User: The target is the divalent-cation tolerance protein CutA from Campylobacterales.

Target sequence: MNYCIIQTTYDKKKIASKVATMLLAKKLAACIQLNKIKSFYTYENKLHKDSEYILSIKTKKSKYDEIQSFIKATHPYNLPEIICIDITNASEEYLQWIEENVE

Starting nanobody, numbered sequentially: QVQLQESGGGLVQAGGSLRLSCAASGTTLSINNMGWYRQAPGKERELVAGINSGGTTYYADSVKGRFTISRDNAKNTVYLQMNSLKPEDTAVYYCAVYVAEDYDPREYEQYWGQGTQVTVSS

Here is the predicted structure of the unmutated complex.
């Protein structure tokens, strides 16, 4: 299947919202969901607990490299989370809608 | 106290070139992303180009193929080579950087330069 969800995180809602708006304006994504999350991770043997905002970017897999480059080149973090999750099943009508709104 | 020193703006005729520089000083911490933004009168500030520490770049569609962003990590300096300039490129150009914080890889501070005027005459 040629569709995916790309996820990345930001520490500030305003930054996440701006990124979502830019991706939609460039027609790199059909829909982007923004959620507040708690992130737990270990770095240099210390536990970190952060409040973050995750973007779930509904798009075509063919757009991953362009989206990754944009996020890498603009992200405030030293090592941003950028992952691609394949959509293995979805309604045909929803997939058609993604196709029509991503160029 | 991170300080950003911008230079290279000015007046140039359409078709000409300018090279902007922005040097960051006052920190020994890593600089994550560096970028150039611009704001024309009556318009919102827009991202023109960005570059991460590893050299991955982004360009706004309006400047792609004409502008080149680069960085010298040893000097903490970002450059914007602007070729084939058009009157539509007239704006105040701002440098911005994200500086990492120690012991939390997701903490950073953002700093902005004061801006440099670029004016492209027809």
């Amino acid at each position: 299947m040629n569709y995916c969800i790309i996820q990345t995180t930001y520490d500030k809602k305003k930054i996440a919202s701006k990124v979502a708006t830019m991706l939609l304006a460039k027609k790199l994504a059909a829909c982007i969901q923004l959620n507040k999350i708690k992130s737990f991770y270990t770095y240099e043997n210390k536990l970190h607990k952060d409040s973050e905002y995750i973007l779930s970017i509904k798009t075509k897999k063919s757009k991953y490299d362009e989206i990754q480059s944009f996020i890498k080149a603009t992200h405030p973090y030293n090592l941003p989370e950028i992952i691609c999750i394949d959509i293995t099943n979805a309604s045909e009508e929803y997939l058609q809608w993604i196709e029509e709104n991503v160029e | 106290q991170v300080q950003l020193q911008e230079s290279g703006g000015g007046l140039v005729q359409a078709g000409g070139s300018l090279r902007l520089s922005c040097a960051a000083s006052g920190t020994t911490l890593s600089i994550n992303n560096m970028g150039w933004y611009r704001q024309a009168p009556g318009k919102e500030r827009e991202l023109v180009a960005g570059i991460n520490s590893g050299g991955t770049t982004y360009y706004a569609d309006s400047v792609k193929g004409r502008f080149t962003i680069s960085r010298d990590n040893a000097k903490n300096t970002v450059y914007l080579q602007m070729n084939s300039l058009k009157p539509e490129d007239t704006a105040v150009y701002y440098c911005a950087v994200y500086v990492a914080e120690d012991y939390d890889p997701r903490e950073y501070e953002q700093y902005w330069g004061q801006g440099t005027q670029v004016t492209v005459s027809s």

Model: All structures and binding changes described here are predicted, not measured.

User: What happens when the first round changes the binder's threonine 56 to serine and aspartate 104 to serine?

Model: Predicted affinity is essentially unchanged, so the starting design remains the template. Ser56 still rests against target Lys72 but loses Ser69. Ser104 keeps the hydrogen bond to target Tyr41 and removes a negative charge near Asp50, but gives up contact with His48.

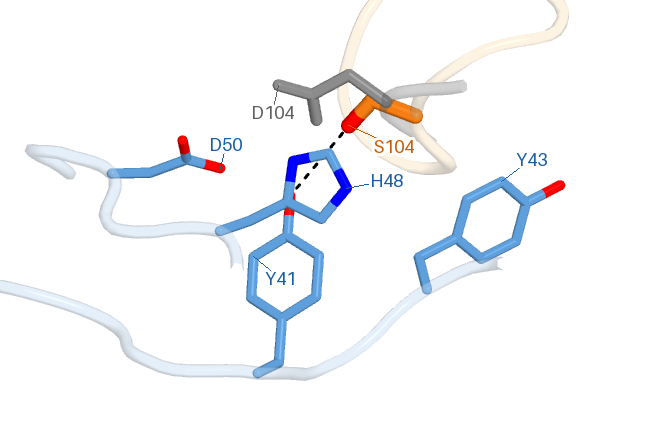
Aspartate 104 to serine near target Tyr41, His48 and Asp50, with the old side chain gray, the new one orange and target residues blue. Each close-up shows one of several predicted models, with close polar atoms joined by dashes; only those that persist from model to model count as bonds in the text.

User: What about threonine 56 to arginine, threonine 57 to isoleucine, glutamate 101 to leucine and aspartate 104 to serine?

Model: This set underperforms badly in silico and yields no reliable binding pose. Arginine may be repelled by target Lys72, which Thr56 touches, but no single substitution can be blamed.

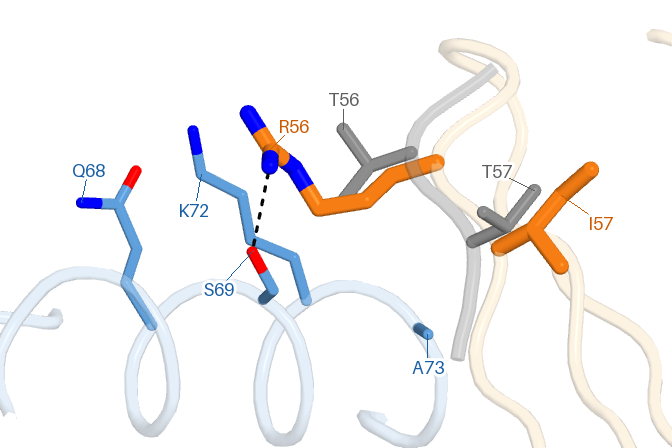
Threonine 56 to arginine and threonine 57 to isoleucine, near target Ser69, Lys72 and Ala73.

User: And tyrosine 58 to tryptophan?

Model: It is predicted to stabilize the complex and joins the template. This CDR2 side chain keeps target Phe70 and trades Thr74 for Met22, so the larger ring probably covers a hydrophobic patch better. Binder Ile51 also gains a backbone hydrogen bond with target Ala73.

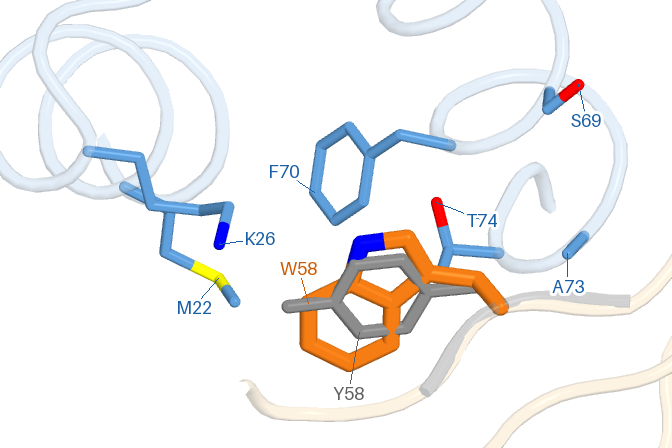
Tyrosine 58 to tryptophan beside target Met22, Phe70 and Thr74.

User: Next come leucine 29 to glycine, serine 53 to lysine, glycine 54 to aspartate and aspartate 104 to serine.

Model: Predicted affinity increases, and all four carry forward. In CDR2, Lys53 hydrogen-bonds to target Asn78, and Asp54 forms a salt bridge with Lys72. Ser104 gives up hydrogen bonds to target Tyr41 and His48 but ends the like-charge pairing with Asp50. Position 29 has no lasting contact either way. The new CDR2 bonds plausibly help, though their share is unknown.

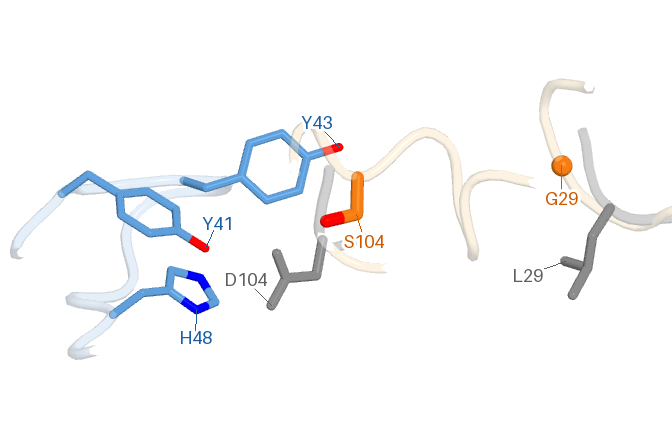
Aspartate 104 to serine and leucine 29 to glycine, with target Tyr41, Tyr43 and His48.

User: How about asparagine 32 to tyrosine, asparagine 52 to phenylalanine, and tyrosines 98 and 108 to phenylalanine?

Model: Together they are predicted to destabilize the complex severely, leaving no dependable pose. In the template, which stays, binder Asn32, Asn52 and Tyr108 hydrogen-bond to target Pro76, Lys72 and Asp11, respectively. Disturbing these anchors at once may be too much.

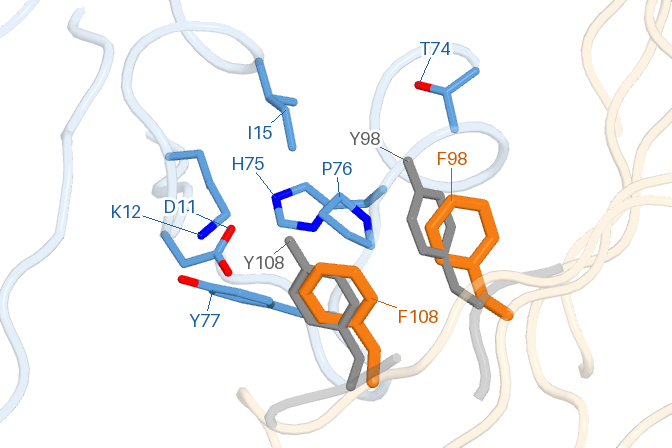
Tyrosines 98 and 108 to phenylalanine, near target Asp11, His75, Pro76 and Tyr77.

User: What of asparagine 32 to glycine, threonine 56 to asparagine, alanine 100 to serine and tyrosine 103 to glutamine?

Model: The variant ties with the template in silico and is not kept. Gly32 loses hold of target Pro76, Tyr77 and Asn78, Ser100 only grazes Asn78, and binder Asp54 loses its salt bridge. Asn56 shifts from target Ser69 to Lys72. New backbone hydrogen bonds, including one from Gln103 to target Asn78, may compensate.

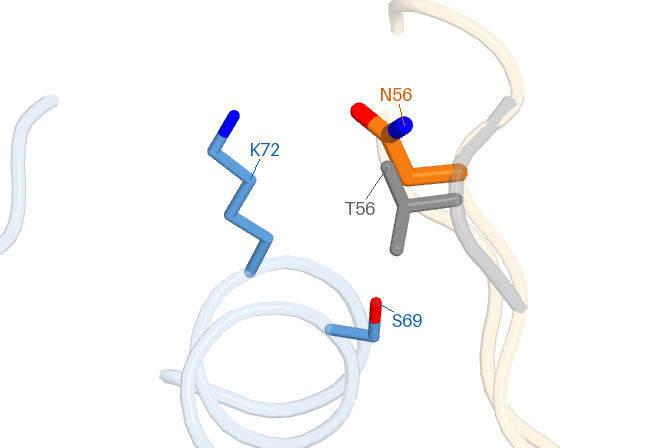
Threonine 56 to asparagine beside target Ser69 and Lys72.

User: Does tyrosine 98 to histidine matter?

Model: Predicted affinity holds level, and Tyr98 stays. The smaller CDR3 ring loses target His75 but still lies against Pro76, which may be enough.

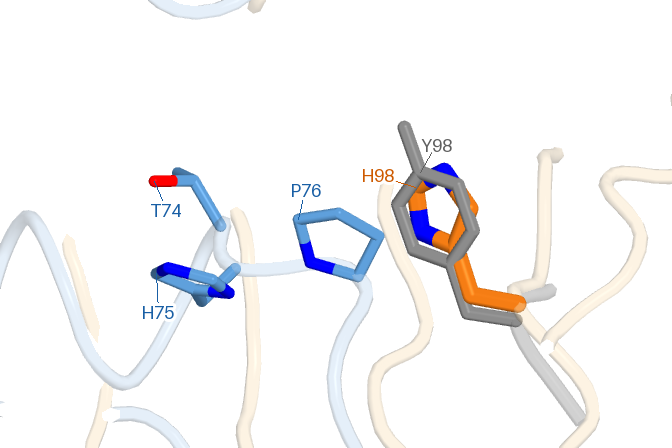
Tyrosine 98 to histidine near target His75 and Pro76.

User: And asparagine 33 to arginine?

Model: Predicted affinity decreases. In CDR1, Asn33 hydrogen-bonds to the backbone of target Lys72 and His75, whereas arginine bonds to Thr74 and His75. Binder Asn32 loses its bond to target Pro76, and binder Tyr98 leaves His75, suggesting that the long side chain unsettles its neighbors.

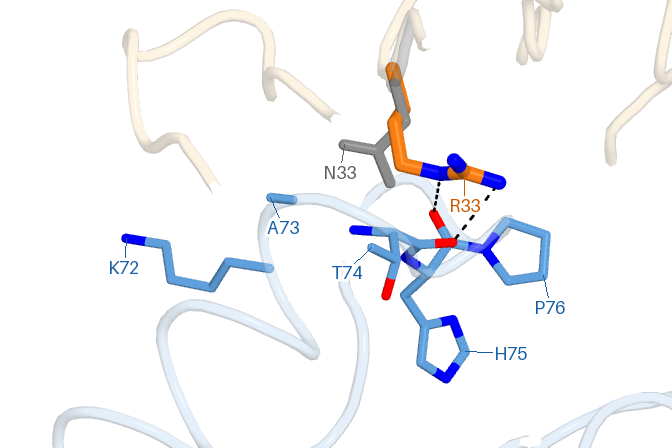
Asparagine 33 to arginine against target Lys72, Thr74 and His75.

User: What does tyrosine 108 to methionine do?

Model: It underperforms the template in silico. Methionine still touches target Pro76 and Tyr77 and reaches Asn78, but it lacks the hydroxyl with which this CDR3 tyrosine bonds to Asp11, a likely cost.

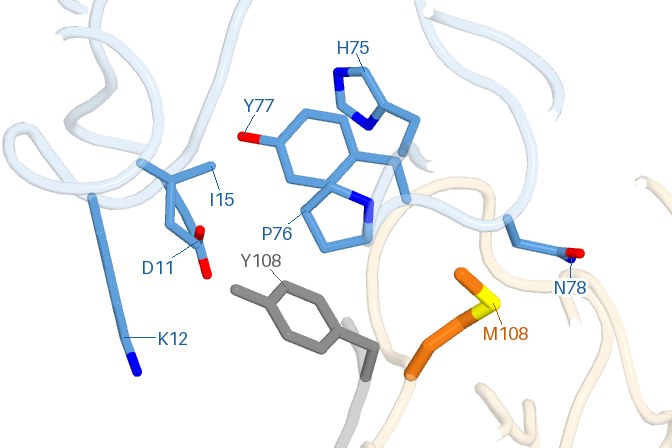
Tyrosine 108 to methionine near target Asp11, Pro76 and Tyr77.

User: What about asparagine 33 to threonine with glutamate 107 to glycine?

Model: The pair outperforms the template in silico, and both are adopted. Thr33 keeps contact with target Ala73 and the backbone bond to His75, while dropping Lys72 and Thr74. Binder Ile51 regains its bond to target Ala73, absent since round four. Position 107 has no stable contact before or after. A compact residue at 33 may fit better, or glycine may relax CDR3.

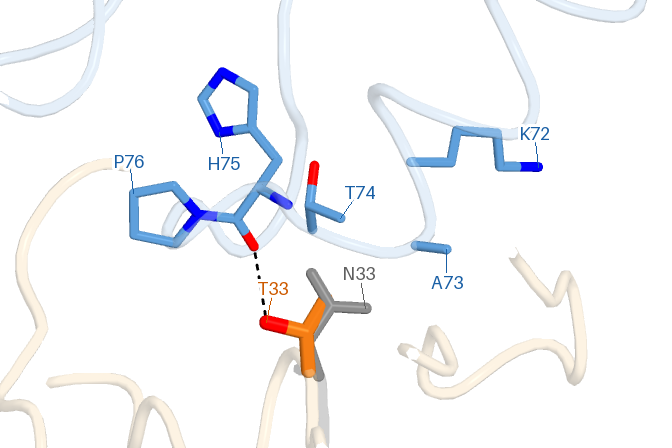
Asparagine 33 to threonine beside target Lys72, Ala73 and His75.

User: How does tyrosine 103 to asparagine fare?

Model: Predicted affinity hardly moves, so the template stands. Tyr103 only brushes target Tyr43 and His48. Asn103 makes backbone hydrogen bonds with Tyr43 and Asn78, but binder Pro105 loses contact with target Tyr41, perhaps an even trade.

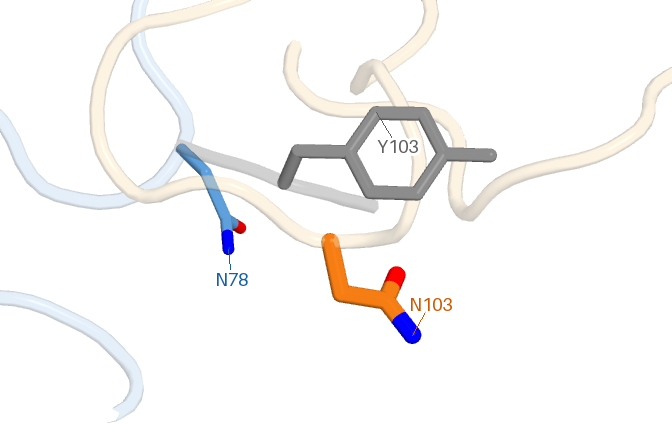
Tyrosine 103 to asparagine near target Asn78, with the old binder overlaid on the new pose.

User: And tyrosine 98 to histidine together with tyrosine 103 to asparagine?

Model: The combination is neutral in silico and is not retained. His98 again keeps target Pro76 without His75, and Asn103 makes a backbone bond with Tyr43. Neither tyrosine appears essential.

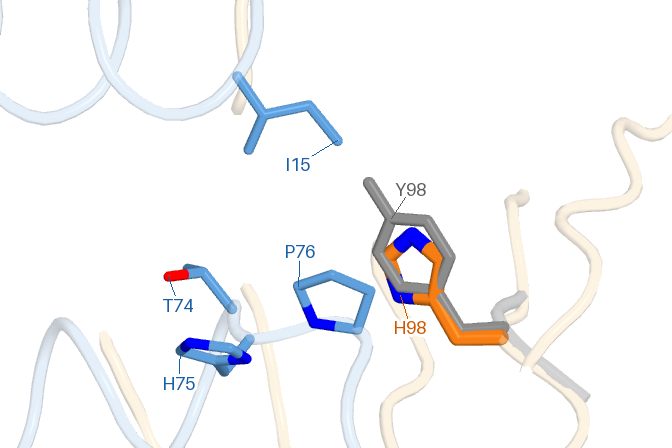
Tyrosine 98 to histidine beside target His75 and Pro76.

User: What about serine 104 to leucine?

Model: This is predicted to destabilize the complex. Serine skims target Tyr41 and Tyr43, and leucine merely skims Tyr43 and His48, so the hydrophobic bulk finds little to bury against. The bond between binder Ile51 and target Ala73 also disappears, although the contacts offer no firm explanation.

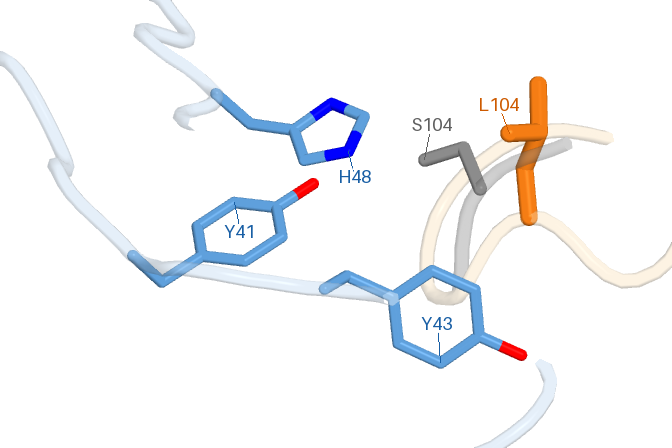
Serine 104 to leucine near target Tyr41, Tyr43 and His48.

User: And asparagine 52 to tyrosine?

Model: Predicted affinity decreases. Tyrosine reaches target Pro80 and bonds to the backbone of Asn78, but forfeits asparagine's bond to the Lys72 backbone. Binder Ile51 loses target Ala73 too, so the ring may push CDR2 out of place.

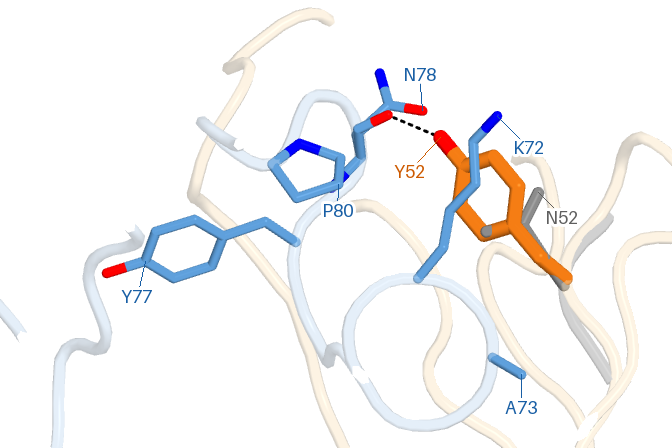
Asparagine 52 to tyrosine among target Lys72, Asn78 and Pro80.

User: Next are isoleucine 51 to phenylalanine, aspartate 54 to asparagine, threonine 57 to isoleucine and tyrosine 103 to leucine.

Model: The set underperforms in silico. Phe51 preserves the backbone bond to target Ala73, Ile57 remains peripheral, and Leu103 gains a backbone bond with Tyr43. Uncharged Asn54 loses the salt bridge to target Lys72, a plausible but untested cause.

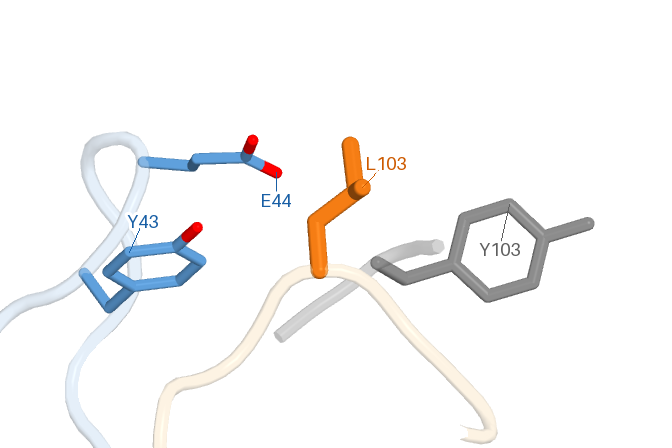
Tyrosine 103 to leucine near target Tyr43 and Glu44, with the old binder overlaid on the new pose.

User: What does asparagine 52 to tryptophan do?

Model: Predicted affinity decreases sharply. Tryptophan presses against target Lys72, Asn78 and Pro80, but the hydrogen bond to Lys72 is gone with no replacement, and binder Ile51 again loses target Ala73. Extra surface apparently cannot substitute for a small, well-placed amide.

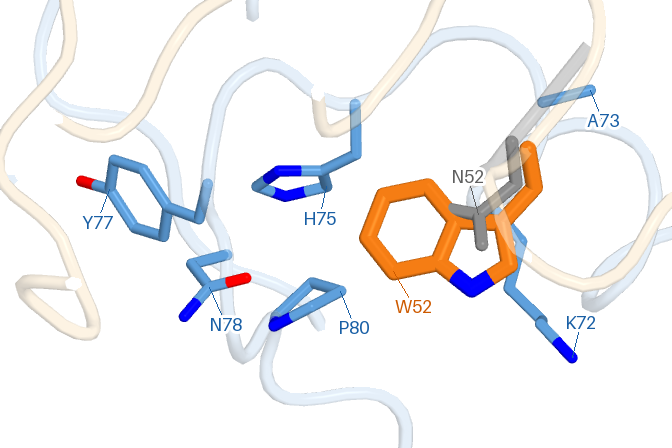
Asparagine 52 to tryptophan among target Lys72, Asn78 and Pro80.

User: How about threonine 33 to alanine, asparagine 52 to threonine, and tyrosines 98 and 108 to phenylalanine?

Model: They are predicted to destabilize the complex greatly, and no trustworthy pose emerges. The substitutions remove or alter the groups that hydrogen-bond to target His75, Lys72 and Asp11, so the damage may be cumulative.

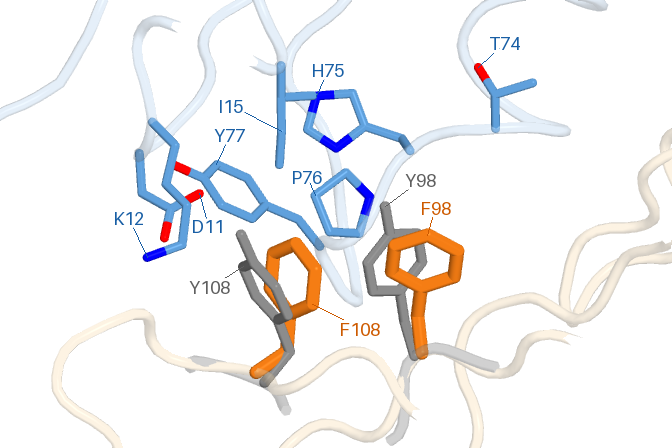
Tyrosines 98 and 108 to phenylalanine near target Asp11, His75 and Pro76, with the variant overlaid on the earlier pose.

User: And asparagine 32 to tyrosine with tyrosine 108 to histidine?

Model: This pair underperforms by a wide margin in silico. Tyr32 keeps the backbone bond to target Pro76, and His108 retains Asp11, Pro76 and Tyr77. Binder Asn52 loses its bond to target Lys72, but the contacts hardly explain so large a drop.

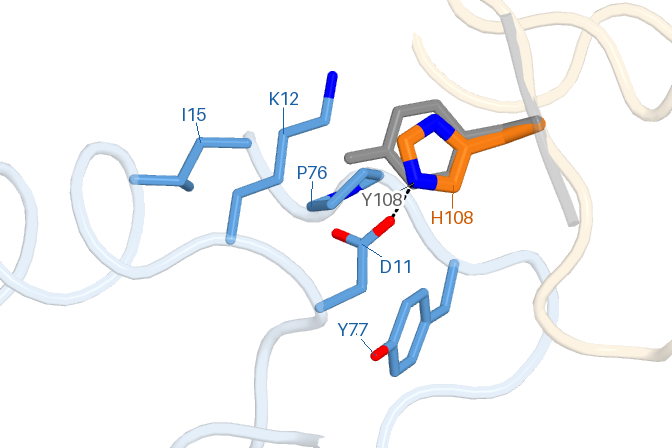
Tyrosine 108 to histidine beside target Asp11, Pro76 and Tyr77.

User: Which design is best overall?

Model: The template from round ten, which far outperforms the start in silico and has a confidently modelled interface. It carries Gly29, Thr33, Lys53, Asp54, Trp58, Ser104 and Gly107.

Its sequence is: QVQLQESGGGLVQAGGSLRLSCAASGTTGSINTMGWYRQAPGKERELVAGINKDGTTWYADSVKGRFTISRDNAKNTVYLQMNSLKPEDTAVYYCAVYVAEDYSPRGYEQYWGQGTQVTVSS

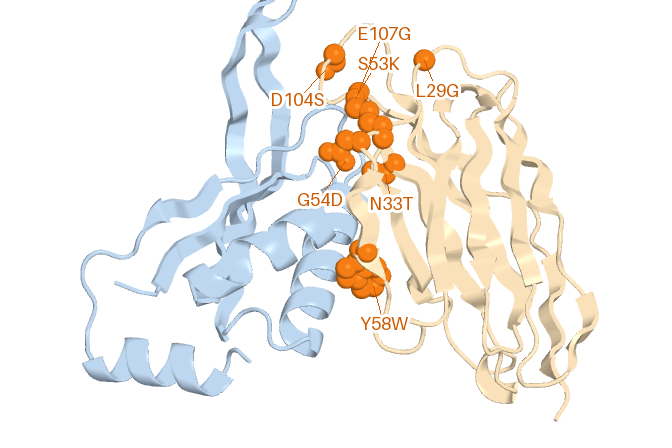
The final complex, with the target pale blue, the binder pale orange and the substituted side chains as orange spheres.

User: What does this target want from a binder?

Model: The predictions favor compact polar residues at binder positions 32, 33 and 52, bonding to the exposed target backbone from Lys72 to Pro76. They favor tryptophan at 58 over target Met22 and Phe70, and tyrosine at 108 to pair with Asp11 while covering Pro76 and Tyr77. Binder Lys53 and Asp54 complement target Asn78 and Lys72, though their benefit is seen only in combination.

The model also retains binder Leu47 against target Met22 and Thr74, and salt bridges from binder Asp61 to target Lys26 and from binder Arg106 to target Asp50 and Glu52, none of them tested by substitution. Positions 98 and 103 tolerate histidine and asparagine, respectively.

The predictions disfavor large rings at 52, arginine at 33, leucine at 104, methionine at 108, and replacing several hydrogen-bonding anchors at once.